Editing an antibody Fv against a PilZ domain-containing protein

This site asks a binder to cover exposed hydrophobic side chains while accommodating the charges around them. The target, a PilZ domain-containing protein from Deferribacterales, presents a helix that is basic at one end and nonpolar at the other, beside a loop bearing aromatic and acidic residues. Nobody measured binding here: every structure and outcome comes from a prediction model.

Target sequence: MIERRQFHRFEDVPVRVRLRKENSGDYIEADMRDISIGGIKIRTDEAINIYEFYEILINFNDSAETAGITAKAKVWRIEPDTEKNNDISRFSALEFVSFEEGDRKIFTKFLAGFLMGSGTEVI

Starting Fv: VH: QVQLVQSGAEVKKPGASVKVSCKASGYIFEFYGNSWVRQAPGQGLEWMGWIFSLLNKTSYNQKLQGRVTMTTDTSTSTAYMELRSLRSDDTAVYYCARSNFSLGFAIDYWGQGTLVTVSS VL: DIVMTQSPDSLAVSLGERATINCKSSQSLLFSRHRKNTLTWYQQKPGQPPKLLIYWASNRASGVPDRFSGSGSGTDFTLTISSLQAEDVAVYYCQSNNPSSMTFGQGTKLEIK

Backbone model:
């Protein structure tokens, strides 16, 4: 069960994010702006449809192996990318609605471990 | 809904031990830390320690280290706190609490409290 | 260990007036990588468990009225109640949430003047 509280958004997590619309064959690359236990904000130069569902692949770049998780997420907000000063780039906010079996635990452990490393070590 | 239900009040003699249980429901138990906080009559809150089994993390208040053990049982969604070698100044209400790492480890839900009275 | 010191120990404020409670930590609570302070505020009414008010120093928890706000960074933090209501009579606690030392302040008792 996903809590609906406003969760901390992690901005500096080393992840690779790809997504595709359900029943699509092609993945697109996305730049992660922030991520939380409940959702992700991404930047893309390709069209993302509001209120649609996407399959999201999140790979953790600090692993010696290609570690990652697969989630289903719904787009609930799209906004222009004011940082790039172009009309194509967009930020999309997605809410995670489900995870592949076992992946929620992997994802949760990764985020919690990332925060713990920051909280107990040199700033 | 998120609930933390603690075991009932206990009366103990000095030198005994007490083990307080805390049954969690309404969330994925292993994804949150379990903190224990006590409050002596008329006094403020005292952090006793916490356990976050997902990351194999356990930390105790230094003043209590050596007398306290915190464990969890994920299969029953239950947290336990055992305090040994009880003294009269251990008389307090003992709270279990959910520590939420996404909220900066803030305690977002508290149990109802368990009164432990230590008297001869 | 992190020492958390609140001031004042108690205060009385007239209904509708501003109440201010200060909290000072013995070491910085700033997670600079995340640009967030691990400082939490709780409210406790008589005979009840504490209730979460503010997390990350300035974020209101769900269901907490807008009159409550938190501010500060590093070692100095403030809880403000902009217009005191009768139901705000309680003891208020700050807490460090450093995973190795999650110490509470001694508490501040808030009363109606």
């Amino acid at each position: 069960m996903i809590e609906r509280r406003q969760f901390h958004r992690f901005e500096d997590v080393p992840v690779r994010v790809r997504l595709r619309k359900e029943n699509s064959g092609d993945y697109i690359e996305a730049d992660m702006r922030d991520i939380s236990i409940g959702g992700i904000k991404i930047r893309t130069d390709e069209a993302i449809n509001i209120y649609e569902f996407y399959e999201i692949l999140i790979n953790f770049n600090d692993s010696a192996e290609t570690a990652g998780i697969t989630a289903k997420a719904k787009v609930w907000r799209i906004e222009p990318d004011t940082e790039k000063n172009n009309d194509i780039s967009r930020f999309s906010a997605l809410e995670f609605v489900s995870f592949e079996e076992g992946d929620r635990k992997i994802f949760t452990k990764f985020l919690a471990g990332f925060l713990m490393g920051s909280g107990t070590e040199v700033i | 809904q998120v609930q933390l239900v603690q075991s009932g009040a206990e009366v103990k003699k000095p030198g005994a031990s007490v083990k307080v249980s805390c049954k969690a429901s309404g969330y994925i138990f292993e994804f949150y830390g379990n903190s224990w906080v006590r409050q002596a009559p008329g006094q403020g809150l005292e952090w006793m320690g916490w356990i976050f089994s997902l990351l194999n993390k356990t930390s105790y208040n230094q003043k209590l280290q050596g007398r306290v053990t915190m464990t969890t049982d994920t299969s029953t969604s239950t947290a336990y706190m055992e305090l040994r070698s009880l003294r009269s100044d251990d008389t307090a209400v003992y709270y279990c609490a959910r520590s939420n790492f996404s909220l900066g480890f803030a305690i977002d839900y508290w149990g109802q409290g368990t009164l432990v009275t230590v008297s001869s | 260990d992190i020492v958390m010191t609140q001031s004042p120990d108690s205060l009385a404020v007239s209904l509708g007036e501003r109440a201010t409670i200060n909290c000072k930590s013995s070491q910085s609570l700033l997670f600079s990588r995340h640009r967030k302070n691990t400082l939490t505020w709780y409210q406790q009414k008589p005979g009840q468990p504490p209730k979460l008010l503010i997390y990350w120093a300035s974020n209101r928890a769900s269901g907490v009225p807008d009159r409550f706000s938190g501010s500060g960074s590093g070692t100095d933090f403030t809880l403000t109640i902009s217009s005191l209501q009768a139901e705000d009579v309680a003891v208020y606690y700050c807490q460090s949430n450093n995973p190795s030392s999650m110490t509470f302040g001694q508490g501040t008792k808030l009363e109606i003047k």

Binder residues carry H: or L: for the heavy or light chain, and target residues have no prefix. Numbering is sequential along each chain. Each round is compared with the parent, the best design so far.

1. The edit is H:L55F, at a CDR-H2 leucine lying against A112, G113 and M116. The variant ranks far worse and is dropped. The model finds no reliable pose, so the reason is an inference: a rigid ring may not fit where leucine sits so close to the helix.

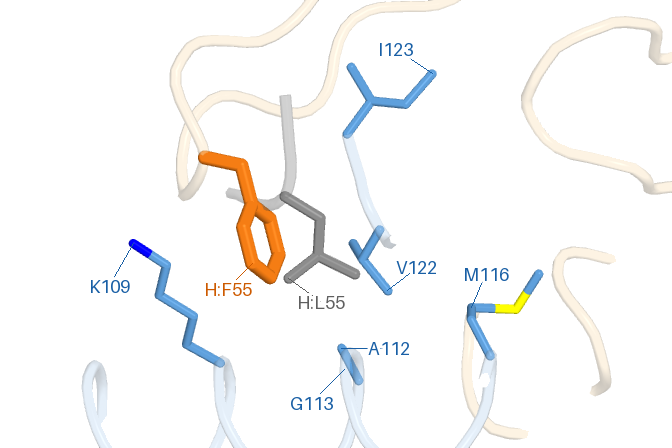
H:L55F near A112, G113 and M116, with the old side chain gray, the new one orange and target residues blue. Each close-up shows one of several predicted models, with close polar atoms joined by dashes; the text counts only contacts that most of the models share.

2. H:Y32K replaces a CDR-H1 tyrosine with no stable contact, and H:L54K a CDR-H2 leucine resting on K105, T108 and K109. The result is a large predicted loss, and the parent stays. No dependable pose emerges. Putting lysine beside target lysines plausibly trades packing for repulsion, though either edit could be responsible.

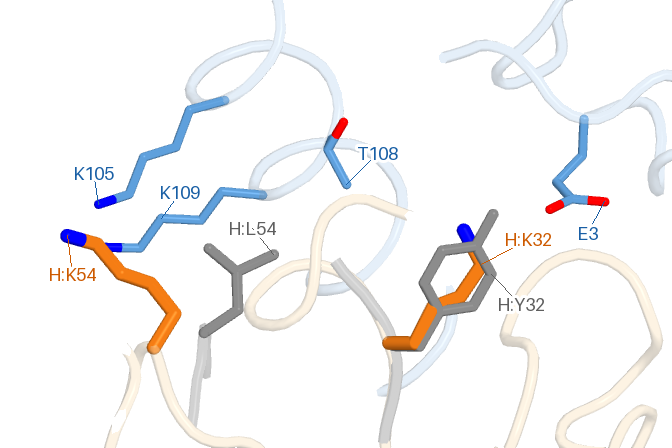
H:L54K and H:Y32K, laid onto the parent's pose, with E3, K105, T108 and K109.

3. L:N59F changes a CDR-L2 asparagine that makes no lasting contact. It ranks better and becomes the parent. The new ring lies against H8, the pose shifts, and L:W56 reaches F10. Aromatic packing on this loop seems to outweigh the losses, which include H:S102's contact with F7 and its backbone hydrogen bond to H8.

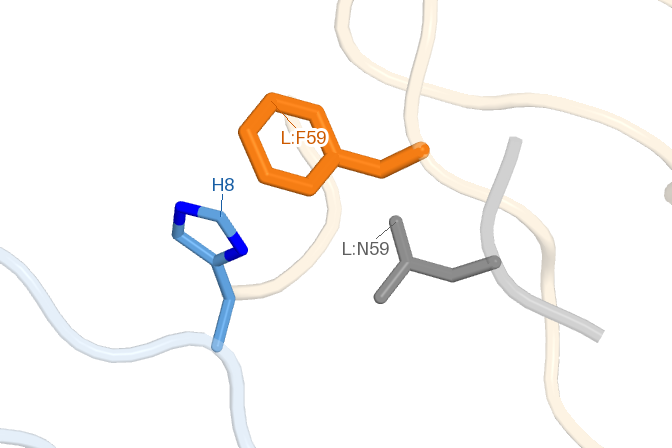
L:N59F with H8.

4. H:I28T and L:K36D alter residues in CDR-H1 and CDR-L1 that only graze R104 and H8, respectively. The pair ranks lower and is discarded. The aspartate hydrogen-bonds to H8 and H:S102 recovers its earlier contacts, but L:W56 leaves F10, H:F101 leaves I37 and L:H34 leaves L115. The added polar contacts may not repay that lost packing.

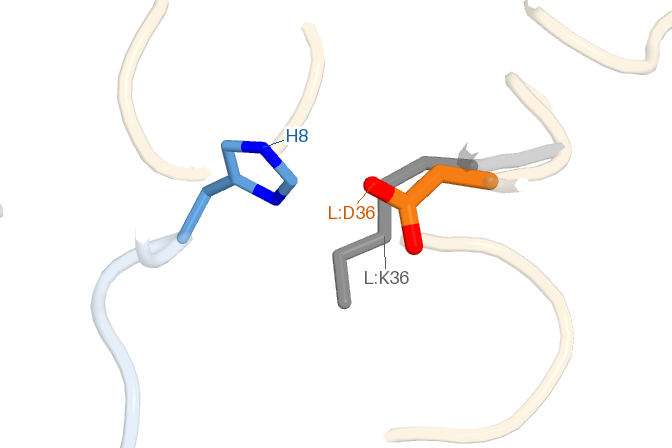
L:K36D with H8, the parent laid onto the new pose.

5. H:F101L changes the CDR-H3 ring nestled among I37, T108, L111, A112 and L115, while L:F59M changes the ring on H8. By the model, this variant is far less likely to bind, and it is dropped. It cannot be placed with confidence. Leucine may underfill the hydrophobic patch, but the two edits are not separated.

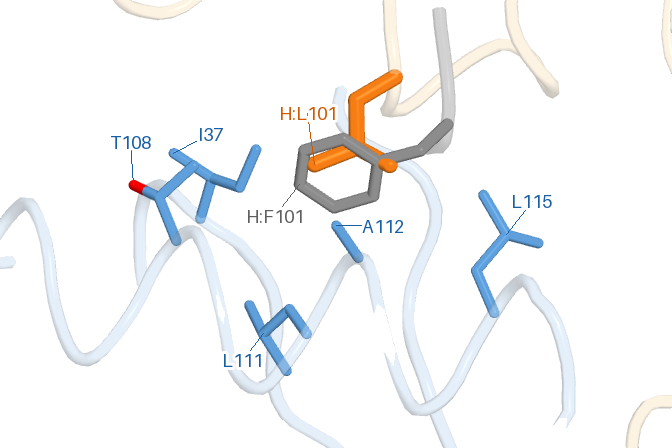
H:F101L with I37, T108, L111, A112 and L115.

6. H:L54I reshapes the leucine on K105, T108 and K109, and L:F59N returns the residue on H8 to asparagine. Together they are predicted to be deleterious, so neither is kept. Isoleucine misses K105, asparagine lets go of H8, and the pose shifts, parting L:W56 from F10. Undoing round 3 could explain the loss without any harm from isoleucine.

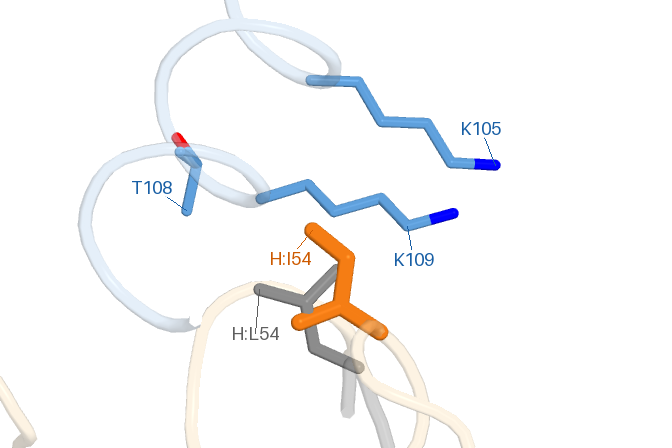
H:L54I with K105, T108 and K109.

7. This round combines H:S102T and H:F105M in CDR-H3 with L:T38A in CDR-L1. The serine brushes H8 and F10, the phenylalanine touches M116, and L:T38 has no steady partner. The ranking is about level, and the parent stays. H:T102 meets F10 and H:M105 keeps M116, while gains and losses elsewhere, several around M116, may cancel.

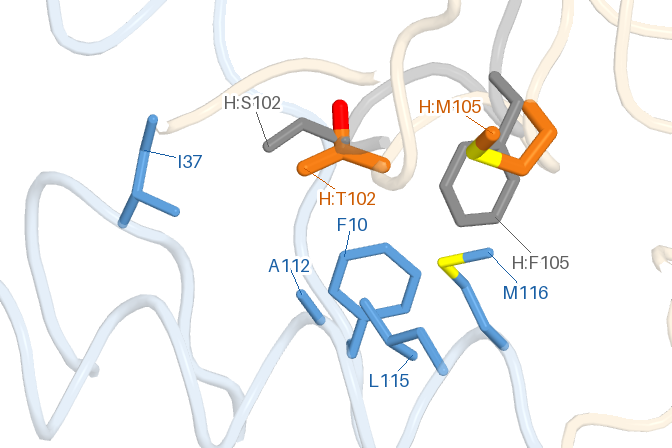
H:S102T and H:F105M with F10, I37, A112, L115 and M116.

8. H:W50L shrinks a CDR-H2 tryptophan that leans on M116. It ranks worse and is set aside. Leucine makes no steady contact with the target, suggesting that this position needs a large side chain to reach the methionine.

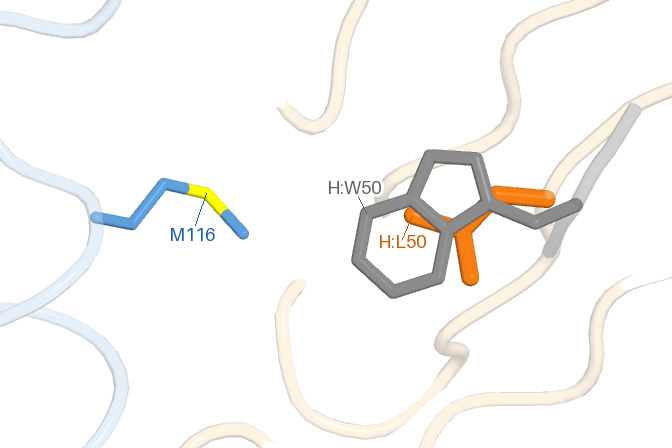
H:W50L with M116.

9. H:I28Y replaces the isoleucine skimming R104, and L:Y55T a framework tyrosine lying against H8. The outcome is a predicted loss, so the parent stands. Neither new residue holds a contact, and in the shifted pose L:F59 loses H8 and L:W56 loses F10. L:Y55 may help seat its aromatic neighbours, though it is not tested alone.

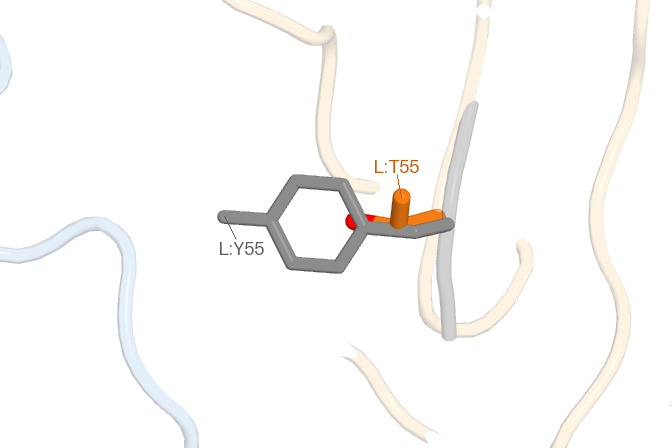
L:Y55T, with the parent laid onto the new pose.

10. L:H34V replaces a CDR-L1 histidine that touches L115 and hydrogen-bonds to its backbone, while L:A61Y replaces a CDR-L2 alanine with no stable contact. The pair ranks higher and is carried forward. Valine stays on L115 without the hydrogen bond, and the tyrosine finds no partner on the target. The contacts do not explain this gain.

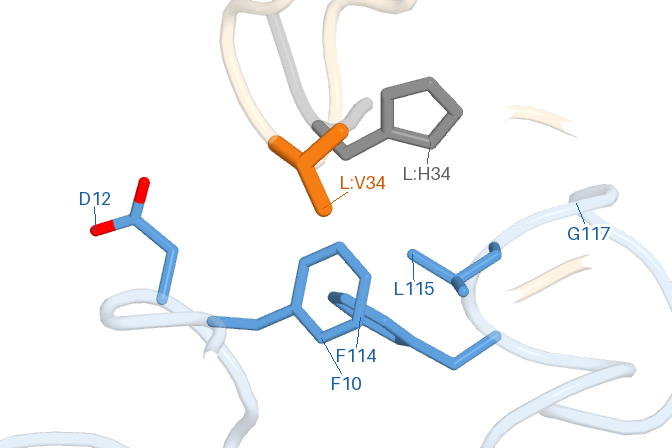
L:H34V with F10, D12, F114, L115 and G117.

11. L:F31K changes a CDR-L1 ring that rests on L115. It is predicted to be neutral and is not adopted in this round. Lysine still touches L115 and hydrogen-bonds to the backbone of L115 and G117, while L:V34 loses L115. Free carbonyls at a helix end suit an ammonium group, which may offset the lost packing.

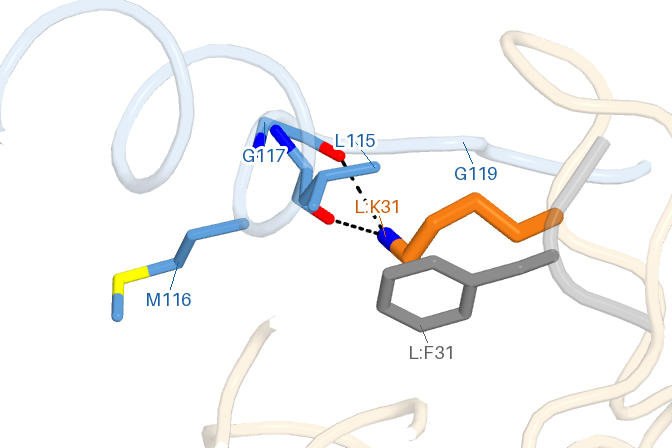
L:F31K with L115, M116, G117 and G119.

12. H:F31D, H:S102T and L:F31K come together. In the parent, H:F31 of CDR-H1 lies across R104, K105 and T108, H:S102 touches F10, and L:F31 touches L115. The set is predicted to be beneficial and becomes the parent. H:D31 forms a salt bridge with R104 and keeps T108, L:K31 hydrogen-bonds to the backbone of L115 and M116, and H:T102 makes only glancing contacts. Aspartate's fit to the basic patch is a plausible cause, since the other two edits appeared in neutral rounds, but no variant isolates it.

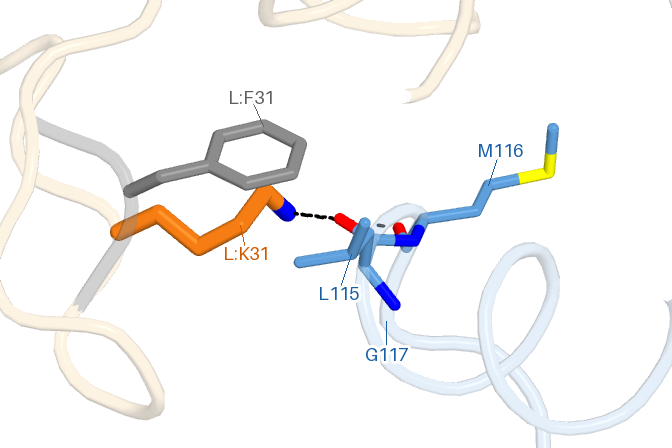
L:F31K with L115, M116 and G117.

13. H:N56D alters a CDR-H2 residue with no steady contact, and L:R35K a CDR-L1 arginine salt-bridged to E11 and D12. The variant ranks about the same and is not kept. The aspartate stays unengaged and lysine merely grazes D12, so those salt bridges may contribute little, as is common for exposed ion pairs.

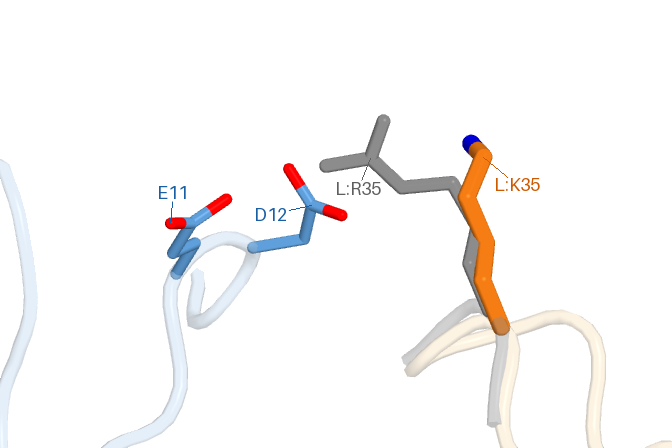
L:R35K with E11 and D12.

14. H:S53P replaces a CDR-H2 serine that has no lasting hold on the target. By the model, binding is about as likely as before, and the parent stays. Proline adds no contact, and the loop apparently tolerates its constraint.

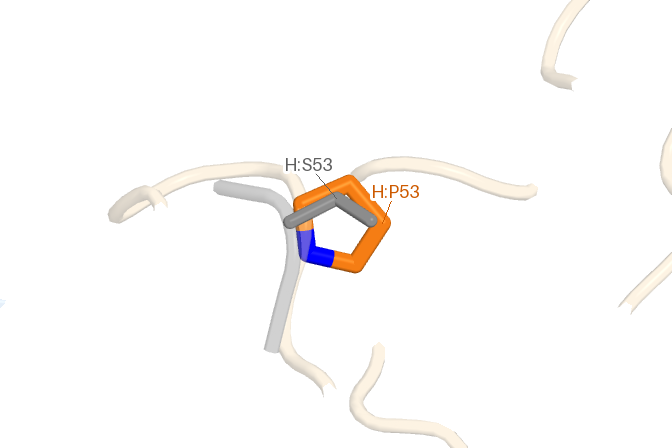
H:S53P in close-up.

15. H:F105M is tried alone, where the ring now touches L115 and M116. The prediction is neutral, so phenylalanine remains. Methionine keeps only M116, which gains H:F101 as a neighbour and loses H:K57. A flexible hydrophobic side chain seems an adequate substitute, consistent with round 7.

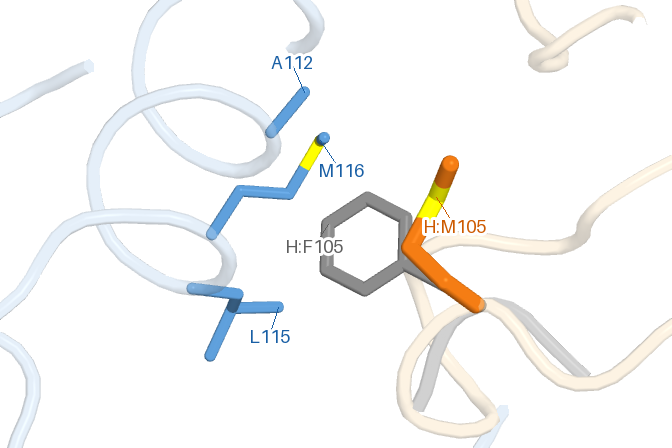
H:F105M with A112, L115 and M116.

16. H:N100D changes a CDR-H3 asparagine with no stable contact, and L:R35K again replaces the arginine paired with E11 and D12. There is no clear predicted gain or loss, and the parent is retained. Lysine bridges to D12, L:V34 picks up F10, and the aspartate finds no partner. Arginine itself again appears dispensable.

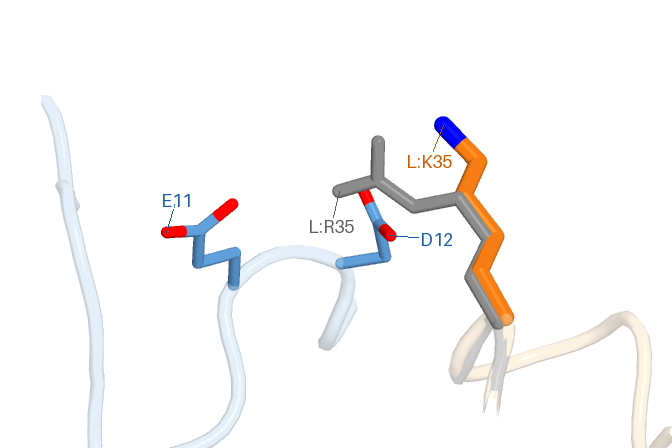
L:R35K with E11 and D12.

The best design comes from round 12 and carries H:F31D, H:S102T, L:F31K, L:H34V, L:N59F and L:A61Y. It ranks far better than the start, with moderate confidence in its predicted interface.

Final Fv: VH: QVQLVQSGAEVKKPGASVKVSCKASGYIFEDYGNSWVRQAPGQGLEWMGWIFSLLNKTSYNQKLQGRVTMTTDTSTSTAYMELRSLRSDDTAVYYCARSNFTLGFAIDYWGQGTLVTVSS VL: DIVMTQSPDSLAVSLGERATINCKSSQSLLKSRVRKNTLTWYQQKPGQPPKLLIYWASFRYSGVPDRFSGSGSGTDFTLTISSLQAEDVAVYYCQSNNPSSMTFGQGTKLEIK

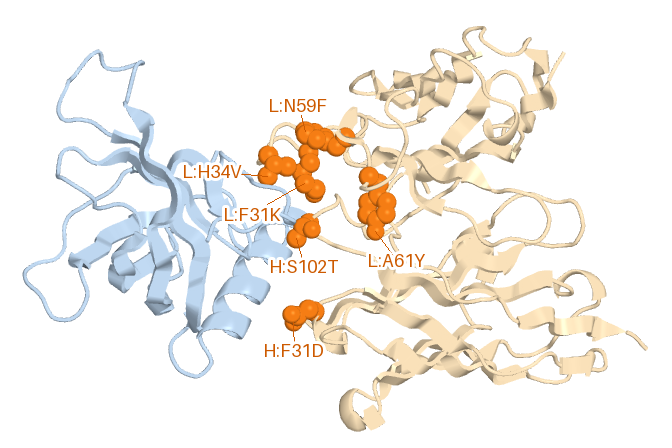
The final complex, with the target pale blue, the binder pale orange and side chains that differ from the start as orange spheres.

The predictions favor hydrophobic cover over the helix: H:F101 between I37 and the helix face, a large aromatic at H:50 reaching M116, and leucines at H:54 and H:55. H:105 accepts phenylalanine or methionine. On the target's loop, they favor the aromatic cluster of L:Y55, L:W56 and L:F59 around H8 and F10. At the edges, the best design places aspartate at H:31 beside R104 and lysine at L:31 against the helix-end backbone, though neither is shown to help alone.

The predictions argue against phenylalanine at H:55 and leucine at H:50. With less certainty, because the edits came in pairs, they also disfavor lysine at H:54, aspartate at L:36, and removing the rings at H:101 or L:55. An extra hydrogen bond is a poor guide here: the variants that regained the H:S102 backbone bond to H8 while pulling L:W56 off F10 all ranked lower.